# Tuning a minibinder against an actinomycete thymidylate kinase

The starting design was a 66-residue minibinder lying across a thymidylate kinase from Actinomycetes. All structures and binding changes here came from a computational model, not from observation.

Target: MFLTFEGIDGSGKTTLSSAVAQRLRERGNHVVLFHKKSVPPGVDPYVERHLKTLGRLLWDDADRQPIHLLGNDHWVRIMAAYFAATTETVIRPALSDGAIVVTDNWYYKFIARMTINTAHPRHDFDDVFGALDRPSRTFFLDVDPEAAAVRKGHFTQGEVGKHQRDGADTADGFVHYQTKVAAFYRDLASEQGWDVISPGLRTPAELAEVVVDSLDRVR

Starting binder: GDEDFDEKLDELLDYVIKDGGKIHIEYDPDGNAWVKTDNNTYVLPQDQFTEFLEILDDEDDRNFPF

A model of the two together, with the target as the first chain:
Amino acid sequence: MFLTFEGIDGSGKTTLSSAVAQRLRERGNHVVLFHKKSVPPGVDPYVERHLKTLGRLLWDDADRQPIHLLGNDHWVRIMAAYFAATTETVIRPALSDGAIVVTDNWYYKFIARMTINTAHPRHDFDDVFGALDRPSRTFFLDVDPEAAAVRKGHFTQGEVGKHQRDGADTADGFVHYQTKVAAFYRDLASEQGWDVISPGLRTPAELAEVVVDSLDRVR
Amino acid sequence: GDEDFDEKLDELLDYVIKDGGKIHIEYDPDGNAWVKTDNNTYVLPQDQFTEFLEILDDEDDRNFPF
Repeated sequence: MFLTFEGIDGSGKTTLSSAVAQRLRERGNHVVLFHKKSVPPGVDPYVERHLKTLGRLLWDDADRQPIHLLGNDHWVRIMAAYFAATTETVIRPALSDGAIVVTDNWYYKFIARMTINTAHPRHDFDDVFGALDRPSRTFFLDVDPEAAAVRKGHFTQGEVGKHQRDGADTADGFVHYQTKVAAFYRDLASEQGWDVISPGLRTPAELAEVVVDSLDRVR
Repeated sequence: GDEDFDEKLDELLDYVIKDGGKIHIEYDPDGNAWVKTDNNTYVLPQDQFTEFLEILDDEDDRNFPF
């Protein structure tokens, strides 16, 4: 099983994915919680160096570099290559070993940001990412952007759309940008039949039990 | 306690964010995350590990090209 948790920034998806992973381990499963900064132990040293190189290009210094000189088509393909390499060297081997793979976001967050920040139609990215493995189950945490803003209290330029005007780290900027991201996710959830979660006042532990119980009904 | 976590967190964030290091993550039977760097191993309870991941995700949002 390959599970992902999607939602706007501040939706609680990291807390829920961790709680689900822990609950699945308590039931006797081998669970790999994938994170883009992590490489599984025992990966070939060449693969580790390759993923580190892609990670440096994508996550570590991009904000300080004149990235626009390489163009959006370049960055879209580098991102897709990262997810393709990760799928082949991390996701598929873990699944073949009988692990449940859990991730906080898959590539969908980045398609949302590319679509919103570059004004390209979403289908321009479907050809590049559409050949990648889809999760077995995708859980969308559908929360109000204003509620998410209250939960976070602090905002990065990426969370307010850093490619928009003077990237203000404010609650209003956050709500405006994350409303667009929520609309993107709602469209995908409807189109692809994702599981929609409205957290309400439920604790992460209560939500994790709901998620884990739903996996038994589909096995 | 908390002082130990703050120190572990600062070291891990320096390794991942400043040095561009990759981590390896394993779990023990109690659900603690064993976060391994080239030189050290950090054992984090699930709540501390979740906080570490949230900080990394915030930093990645700052640095991502789009």

Binder Ile23 paired backbone to backbone with the target's Lys37–Val39 loop. The binder's second helix ran past target Thr14 and His35, and its Asp57, Asp58 and Asp61 formed salt bridges with basic target residues. At the tail, binder Phe64 and Phe66 nestled among target side chains including Trp75, Phe110 and Met114.

Each round applied several swaps to the template, meaning the best binder so far, and was compared with it.

## Round 1

Together, p.Lys18Glu, p.Lys22Leu and p.Tyr27Trp were predicted to improve binding greatly, and became the template. Binder Lys22 had lain between target Lys37 and Lys52. Leucine gave up a hydrogen bond but still touched both, plausibly relieving charge repulsion. Binder Glu18 only grazed the target, while Trp27 kept target Arg25 and lost Leu33.

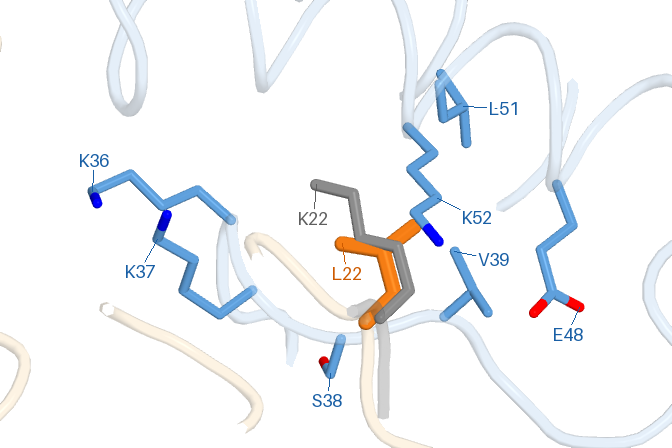
The p.Lys22Leu swap near target Lys37, Val39 and Lys52, with the old side chain gray, the new one orange and target residues blue. Here and below, any dashes link polar atoms that lie close in one sampled model; only those that persist from model to model count as bonds in the text.

## Round 2

With p.Gly20Arg, p.Leu53Met and p.Phe66Met, predicted binding was reduced, so the template stayed. Both binder methionines covered less surface: Met53 lost target Thr14, and Met66 lost target Thr118. Binder Arg20 reached target Asp60 but also approached the positively charged target Arg64.

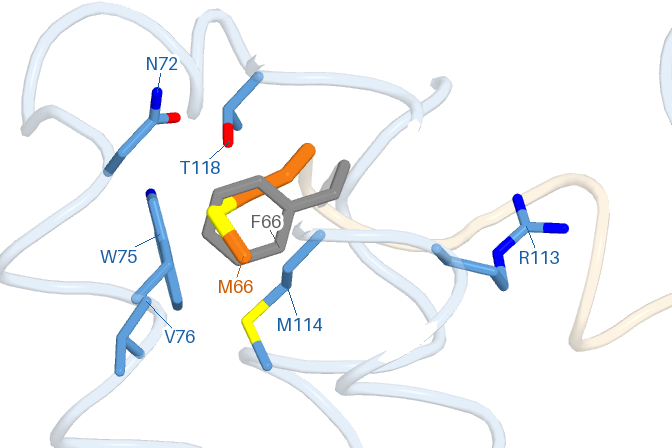
The p.Phe66Met swap among target Asn72, Trp75, Met114 and Thr118.

## Round 3

The combination of p.Gly20His, p.Glu54Tyr and p.Asn63Phe underperformed in silico and was dropped. Binder Tyr54 lost the glutamate's hydrogen bond to target Thr15. Binder Phe63 traded a hydrogen bond to the target Trp59 backbone for contact with target Trp75, Met79 and Met114, and binder His20 met target Arg56 and Asp60. The added contacts apparently did not cover the losses.

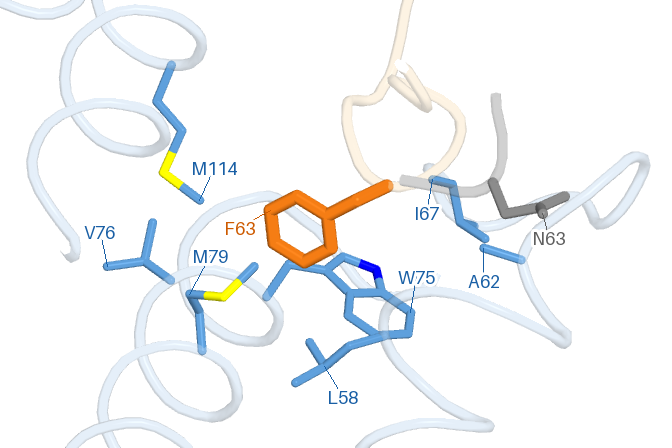
The p.Asn63Phe swap near target Trp75, Met79 and Met114, with the old binder overlaid on the new pose.

## Round 4

The swaps p.Gln46Asn, p.Arg62Gln and p.Phe66Tyr left predicted binding essentially unchanged and were not kept. Binder Tyr66 retained most of the phenylalanine's neighbors and hydrogen-bonded to target Asn72, suggesting room for either ring. Binder Asn46 moved its hydrogen bond from target Ser18 to Gln22, while binder Gln62 gave up a salt bridge to target Asp63.

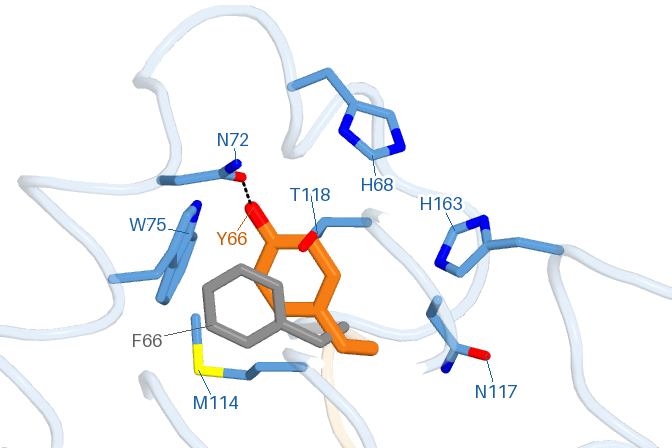
The p.Phe66Tyr swap beside target His68, Asn72 and Trp75.

## Round 5

Next, p.Gln46Phe, p.Leu56Ile and p.Asp60Ala outperformed the template in silico and replaced it. Binder Phe46 exchanged a hydrogen bond for a broad contact with target Thr15, Ser18 and Ala19, small side chains that can let a ring lie close to their helix. Binder Ile56 kept the same partners. Binder Ala60 touched target Lys36 and Trp59, and the lost salt bridge to that lysine passed to binder Asp57.

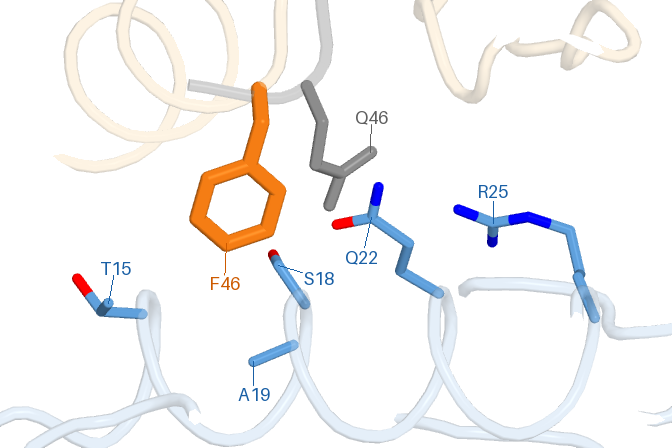
The p.Gln46Phe swap beside target Thr15, Ser18 and Ala19.

## Round 6

Introducing p.Leu22Gln, p.Glu54Asp and p.Ile56Gln was predicted to be harmful, and the template stood. Binder Gln22 lost target Lys37 and Leu51, although binder Asp54 gained a hydrogen bond to target Thr14. Binder Gln56 stayed against target His35 and Lys37. Covering two polar amides without new hydrogen bonds may have been costly.

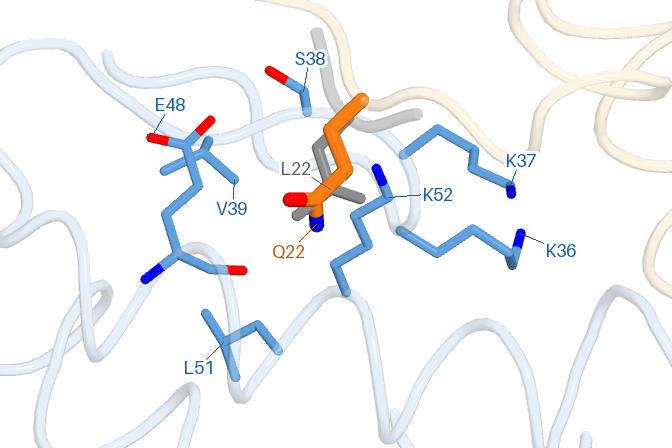
The p.Leu22Gln swap near target Lys37, Val39, Leu51 and Lys52.

## Round 7

Predicted binding was improved by p.Asp6Glu, p.Val16Thr, p.Thr50Val and p.Ile55Ala, all carried forward. Binder Thr50 had only brushed target Thr14 and Thr15. The similarly shaped valine settled against both, perhaps because it had no hydroxyl to satisfy. Binder Thr16 added a hydrogen bond from its backbone to target Lys37, while positions 6 and 55 made no lasting contact.

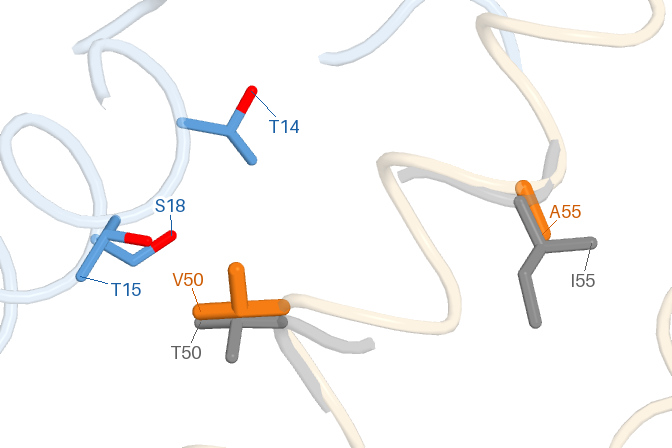
The p.Thr50Val and p.Ile55Ala swaps, shown with target Thr14, Thr15 and Ser18.

## Round 8

The set p.Ile17Val, p.Asp19Glu and p.Asn39Asp was predicted to be harmless but brought no gain, so it was left out. Binder residue 19 held target Arg56 through its backbone, which glutamate preserved. Binder position 17 remained marginal, and position 39 stayed clear of the target.

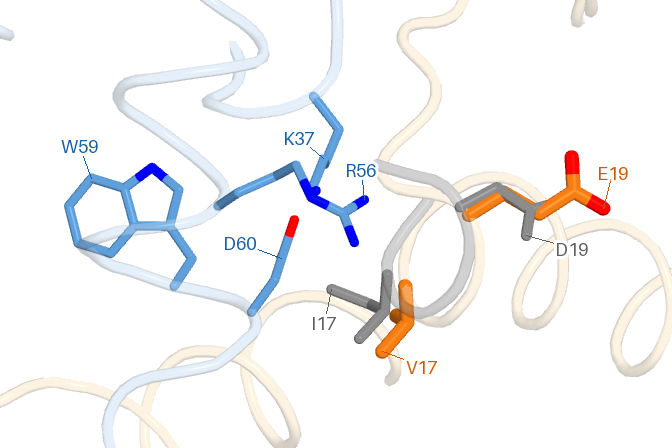
The p.Asp19Glu and p.Ile17Val swaps near target Arg56 and Asp60.

## Round 9

Combining p.Leu22Tyr, p.Leu53Phe, p.Asp61Gly and p.Pro65Glu was predicted to impair binding severely, and the template was retained. Binder Gly61 could not make the aspartate's salt bridges to target Lys109 and Arg113. Binder Glu65 abandoned the proline's hydrophobic partners, target Leu58, Ile67 and Trp75. The new binder rings at 22 and 53 added contacts, but the pose shifted, possibly to accommodate them.

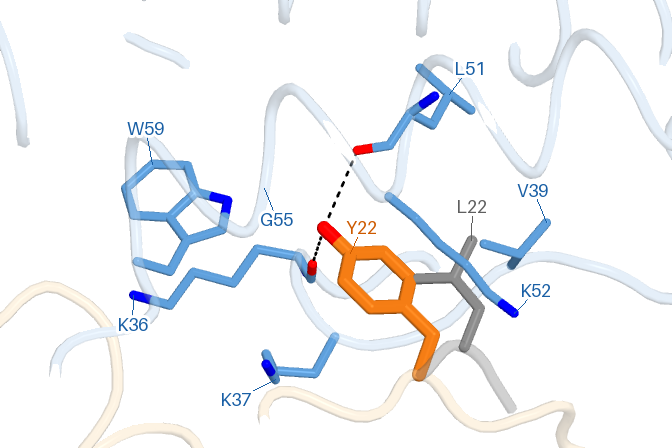
The p.Leu22Tyr swap among target Lys36, Lys37, Leu51 and Lys52.

## Round 10

A variant with p.Ile17Thr, p.Leu22Pro and p.Phe49Tyr underperformed in silico and was set aside. Binder Pro22 lost target Lys37 and Lys52, and proline may also have constrained the backbone next to the loop pairing. Binder Tyr49 still met target Leu33, and binder Thr17 remained peripheral.

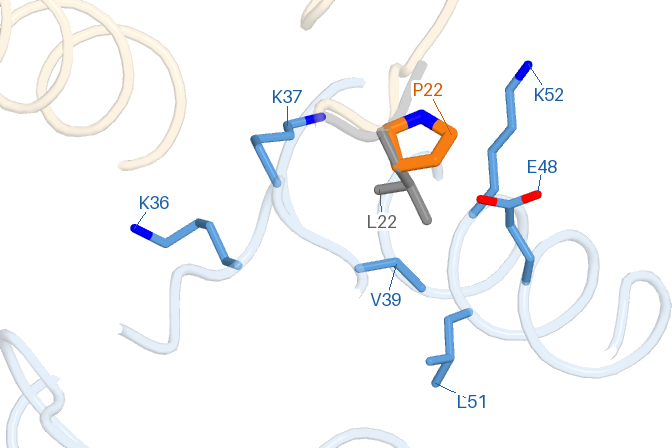
The p.Leu22Pro swap near target Lys37, Val39, Glu48 and Lys52.

## Round 11

Predicted binding was sharply reduced by p.Leu22Asp, p.His24Met and p.Ile25His, so none was adopted. Binder Asp22 lost target Lys52 and formed no salt bridge despite the nearby lysines. Binder Met24 traded a hydrogen bond to the target Val39 backbone for contact with target Pro41. Binder His25 hydrogen-bonded to target Ser38, but replacing isoleucine may have disturbed the strand.

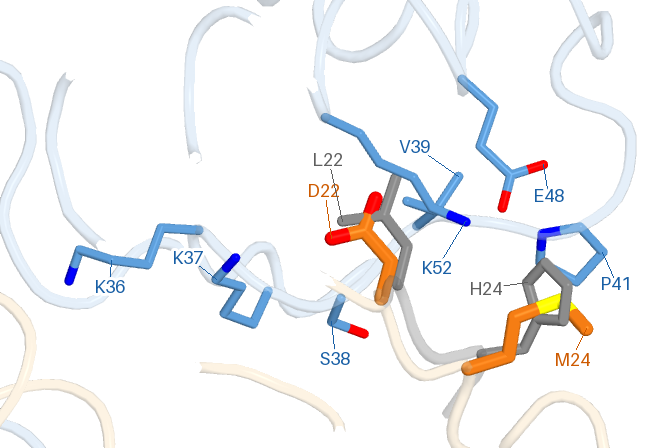
The p.Leu22Asp and p.His24Met swaps along target Lys37, Val39 and Pro41.

## Round 12

Jointly, p.Val50Gln, p.Asn63Phe, p.Phe64Asp and p.Phe66His were predicted to be harmful and were discarded. Binder Phe63 took over target Met79 and Phe110, which binder Asp64 no longer covered, but His66 kept only target Thr118. Relocating one ring seemingly could not replace two. Binder Gln50 exchanged nonpolar contact for hydrogen bonds to target Thr15 and Ser18.

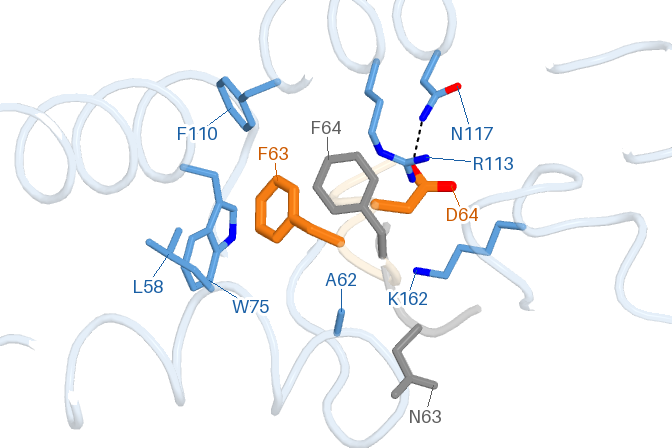
The p.Asn63Phe and p.Phe64Asp swaps near target Trp75, Phe110 and Arg113, with the old binder overlaid on the new pose.

## Round 13

The swaps p.Lys8Met, p.Ile17His, p.Glu59Leu and p.Ala60Asp underperformed in silico, leaving the template in place. Binder Asp60 regained its salt bridge with target Lys36 but sat near the target's own Asp60, a possible source of repulsion. Binder His17 also touched that target aspartate, while binder Met8 and Leu59 had no stable partners.

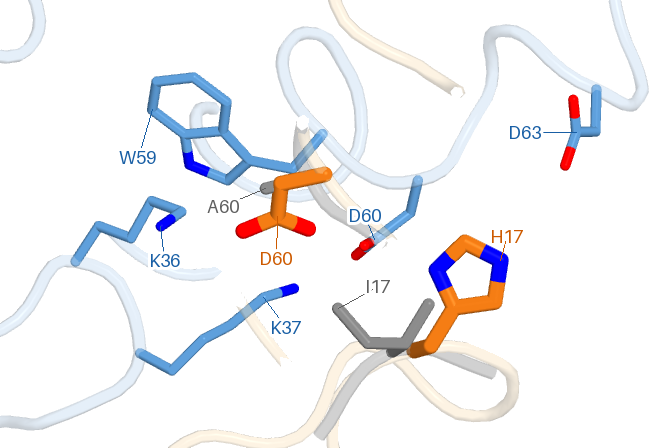
The p.Ala60Asp and p.Ile17His swaps near target Lys36, Trp59 and Asp60.

## Round 14

With p.Phe46Pro, p.Glu54Ala, p.Ala60Gly and p.Asp61Asn, predicted binding was reduced, and the template held. Binder Pro46 and Ala54 lost touch with the target helix carrying Thr14 and Thr15, and binder Gly60 only skimmed target Lys36 and Trp59. Binder Asn61 hydrogen-bonded to target Lys109 but lacked the charge for salt bridges. Any of these losses could have contributed.

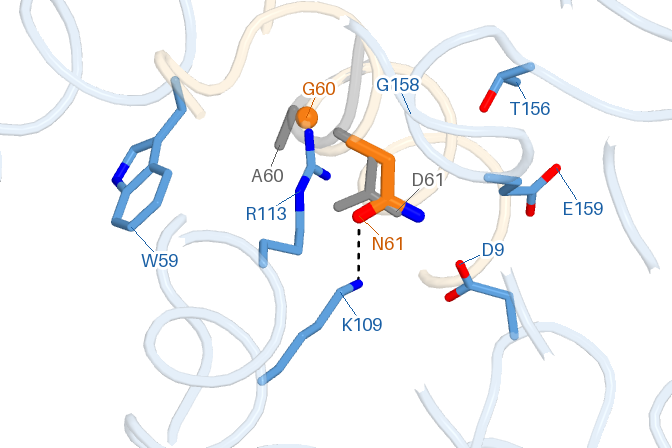
The p.Asp61Asn and p.Ala60Gly swaps near target Trp59, Lys109 and Arg113.

## Round 15

Predicted binding was about unchanged by p.Gly20Glu, p.His24Leu, p.Ala60Met and p.Pro65Met, which were not carried forward. Binder Glu20 gained a salt bridge to target Arg56, while binder Asp57 lost its bridge to target Lys36. Binder Leu24 traded its hydrogen bond for contact with target Pro40 and Pro41. The methionines kept most earlier contacts, so gains and losses may have balanced.

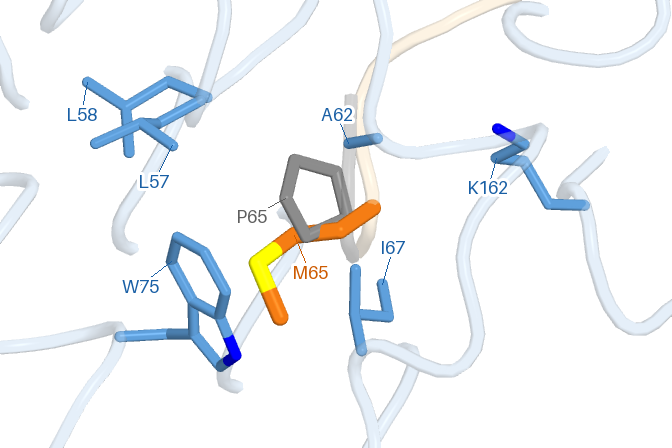
The p.Pro65Met swap beside target Leu58, Ile67 and Trp75.

## Round 16

As a group, p.Ile17Val, p.Asp30Lys and p.Asp58Glu were predicted to be neutral, and the template remained. Binder Glu58 preserved the salt bridge to target Lys152 and added a hydrogen bond to target His154, without evident benefit. Binder Val17 and Lys30 made little or no contact.

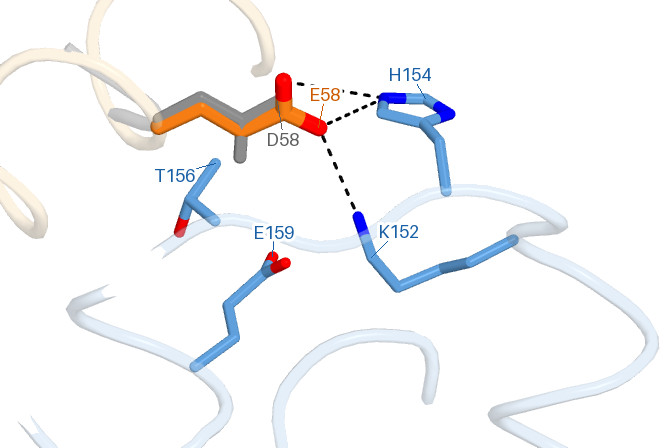
The p.Asp58Glu swap near target Lys152, His154 and Glu159.

## Round 17

The trio p.Phe46Leu, p.Leu53Trp and p.Asp61Asn underperformed by a wide margin in silico and was rejected. Binder Leu46 lost most of the ring's contact, and binder Asn61 again forfeited the salt bridges to target Lys109 and Arg113. Binder Trp53 gained no partners, and its bulk may explain why binder Val50 left target Thr14.

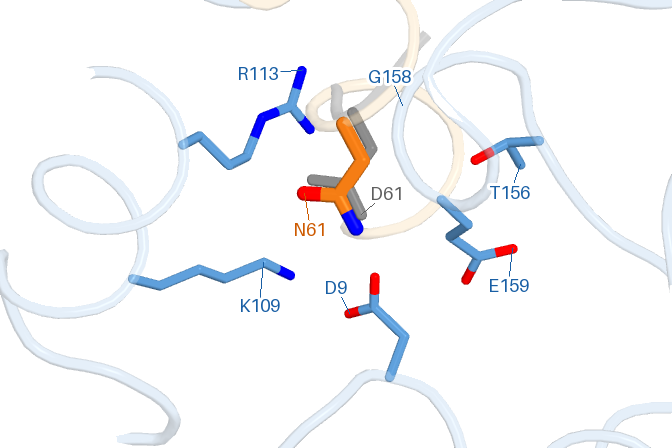
The p.Asp61Asn swap among target Asp9, Lys109 and Arg113.

## What the predictions favor

The best design was the template from round 7, combining the swaps of rounds 1, 5 and 7. It was predicted to bind far better than the start, with a confidently modelled interface.

Final binder: GDEDFEEKLDELLDYTIEDGGLIHIEWDPDGNAWVKTDNNTYVLPFDQFVEFLEAIDDEADRNFPF

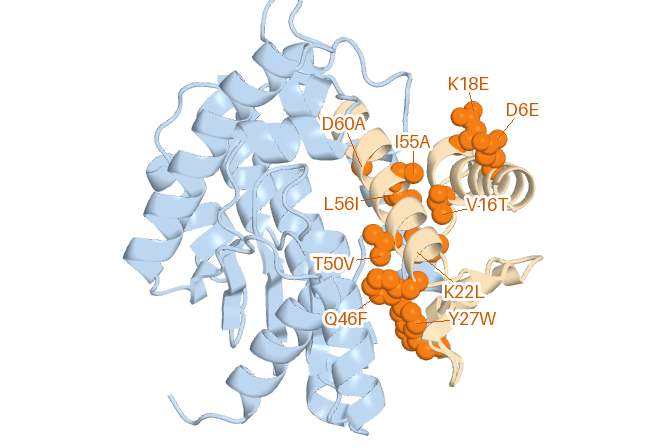
The final complex, with the target pale blue, the binder pale orange and side chains differing from the start as orange spheres.

Because swaps came in groups, these preferences are inferences. Along the target's Lys37–Val39 loop, the predictions favored backbone pairing through binder Ile23, with leucine beside it at 22. Along the target's Thr14–Ala19 helix, they favored binder Phe46, Val50, Leu53 and Glu54. Every set that replaced Leu22, Leu53 or Glu54 lost ground.

Binder acids suited positions 57, 58 and 61, facing target Lys36, Lys152 and the Lys109–Arg113 pair, respectively. Binder position 60 did better with alanine or methionine than with aspartate or glycine.

In the target's hydrophobic pocket around Trp75, Phe110 and Met114, the predictions favored binder Phe64, proline or methionine at 65, and phenylalanine or tyrosine at 66, preceded by polar Asn63. They argued against acids at 64 or 65, bulky rings at 53, and removing the charge at 61.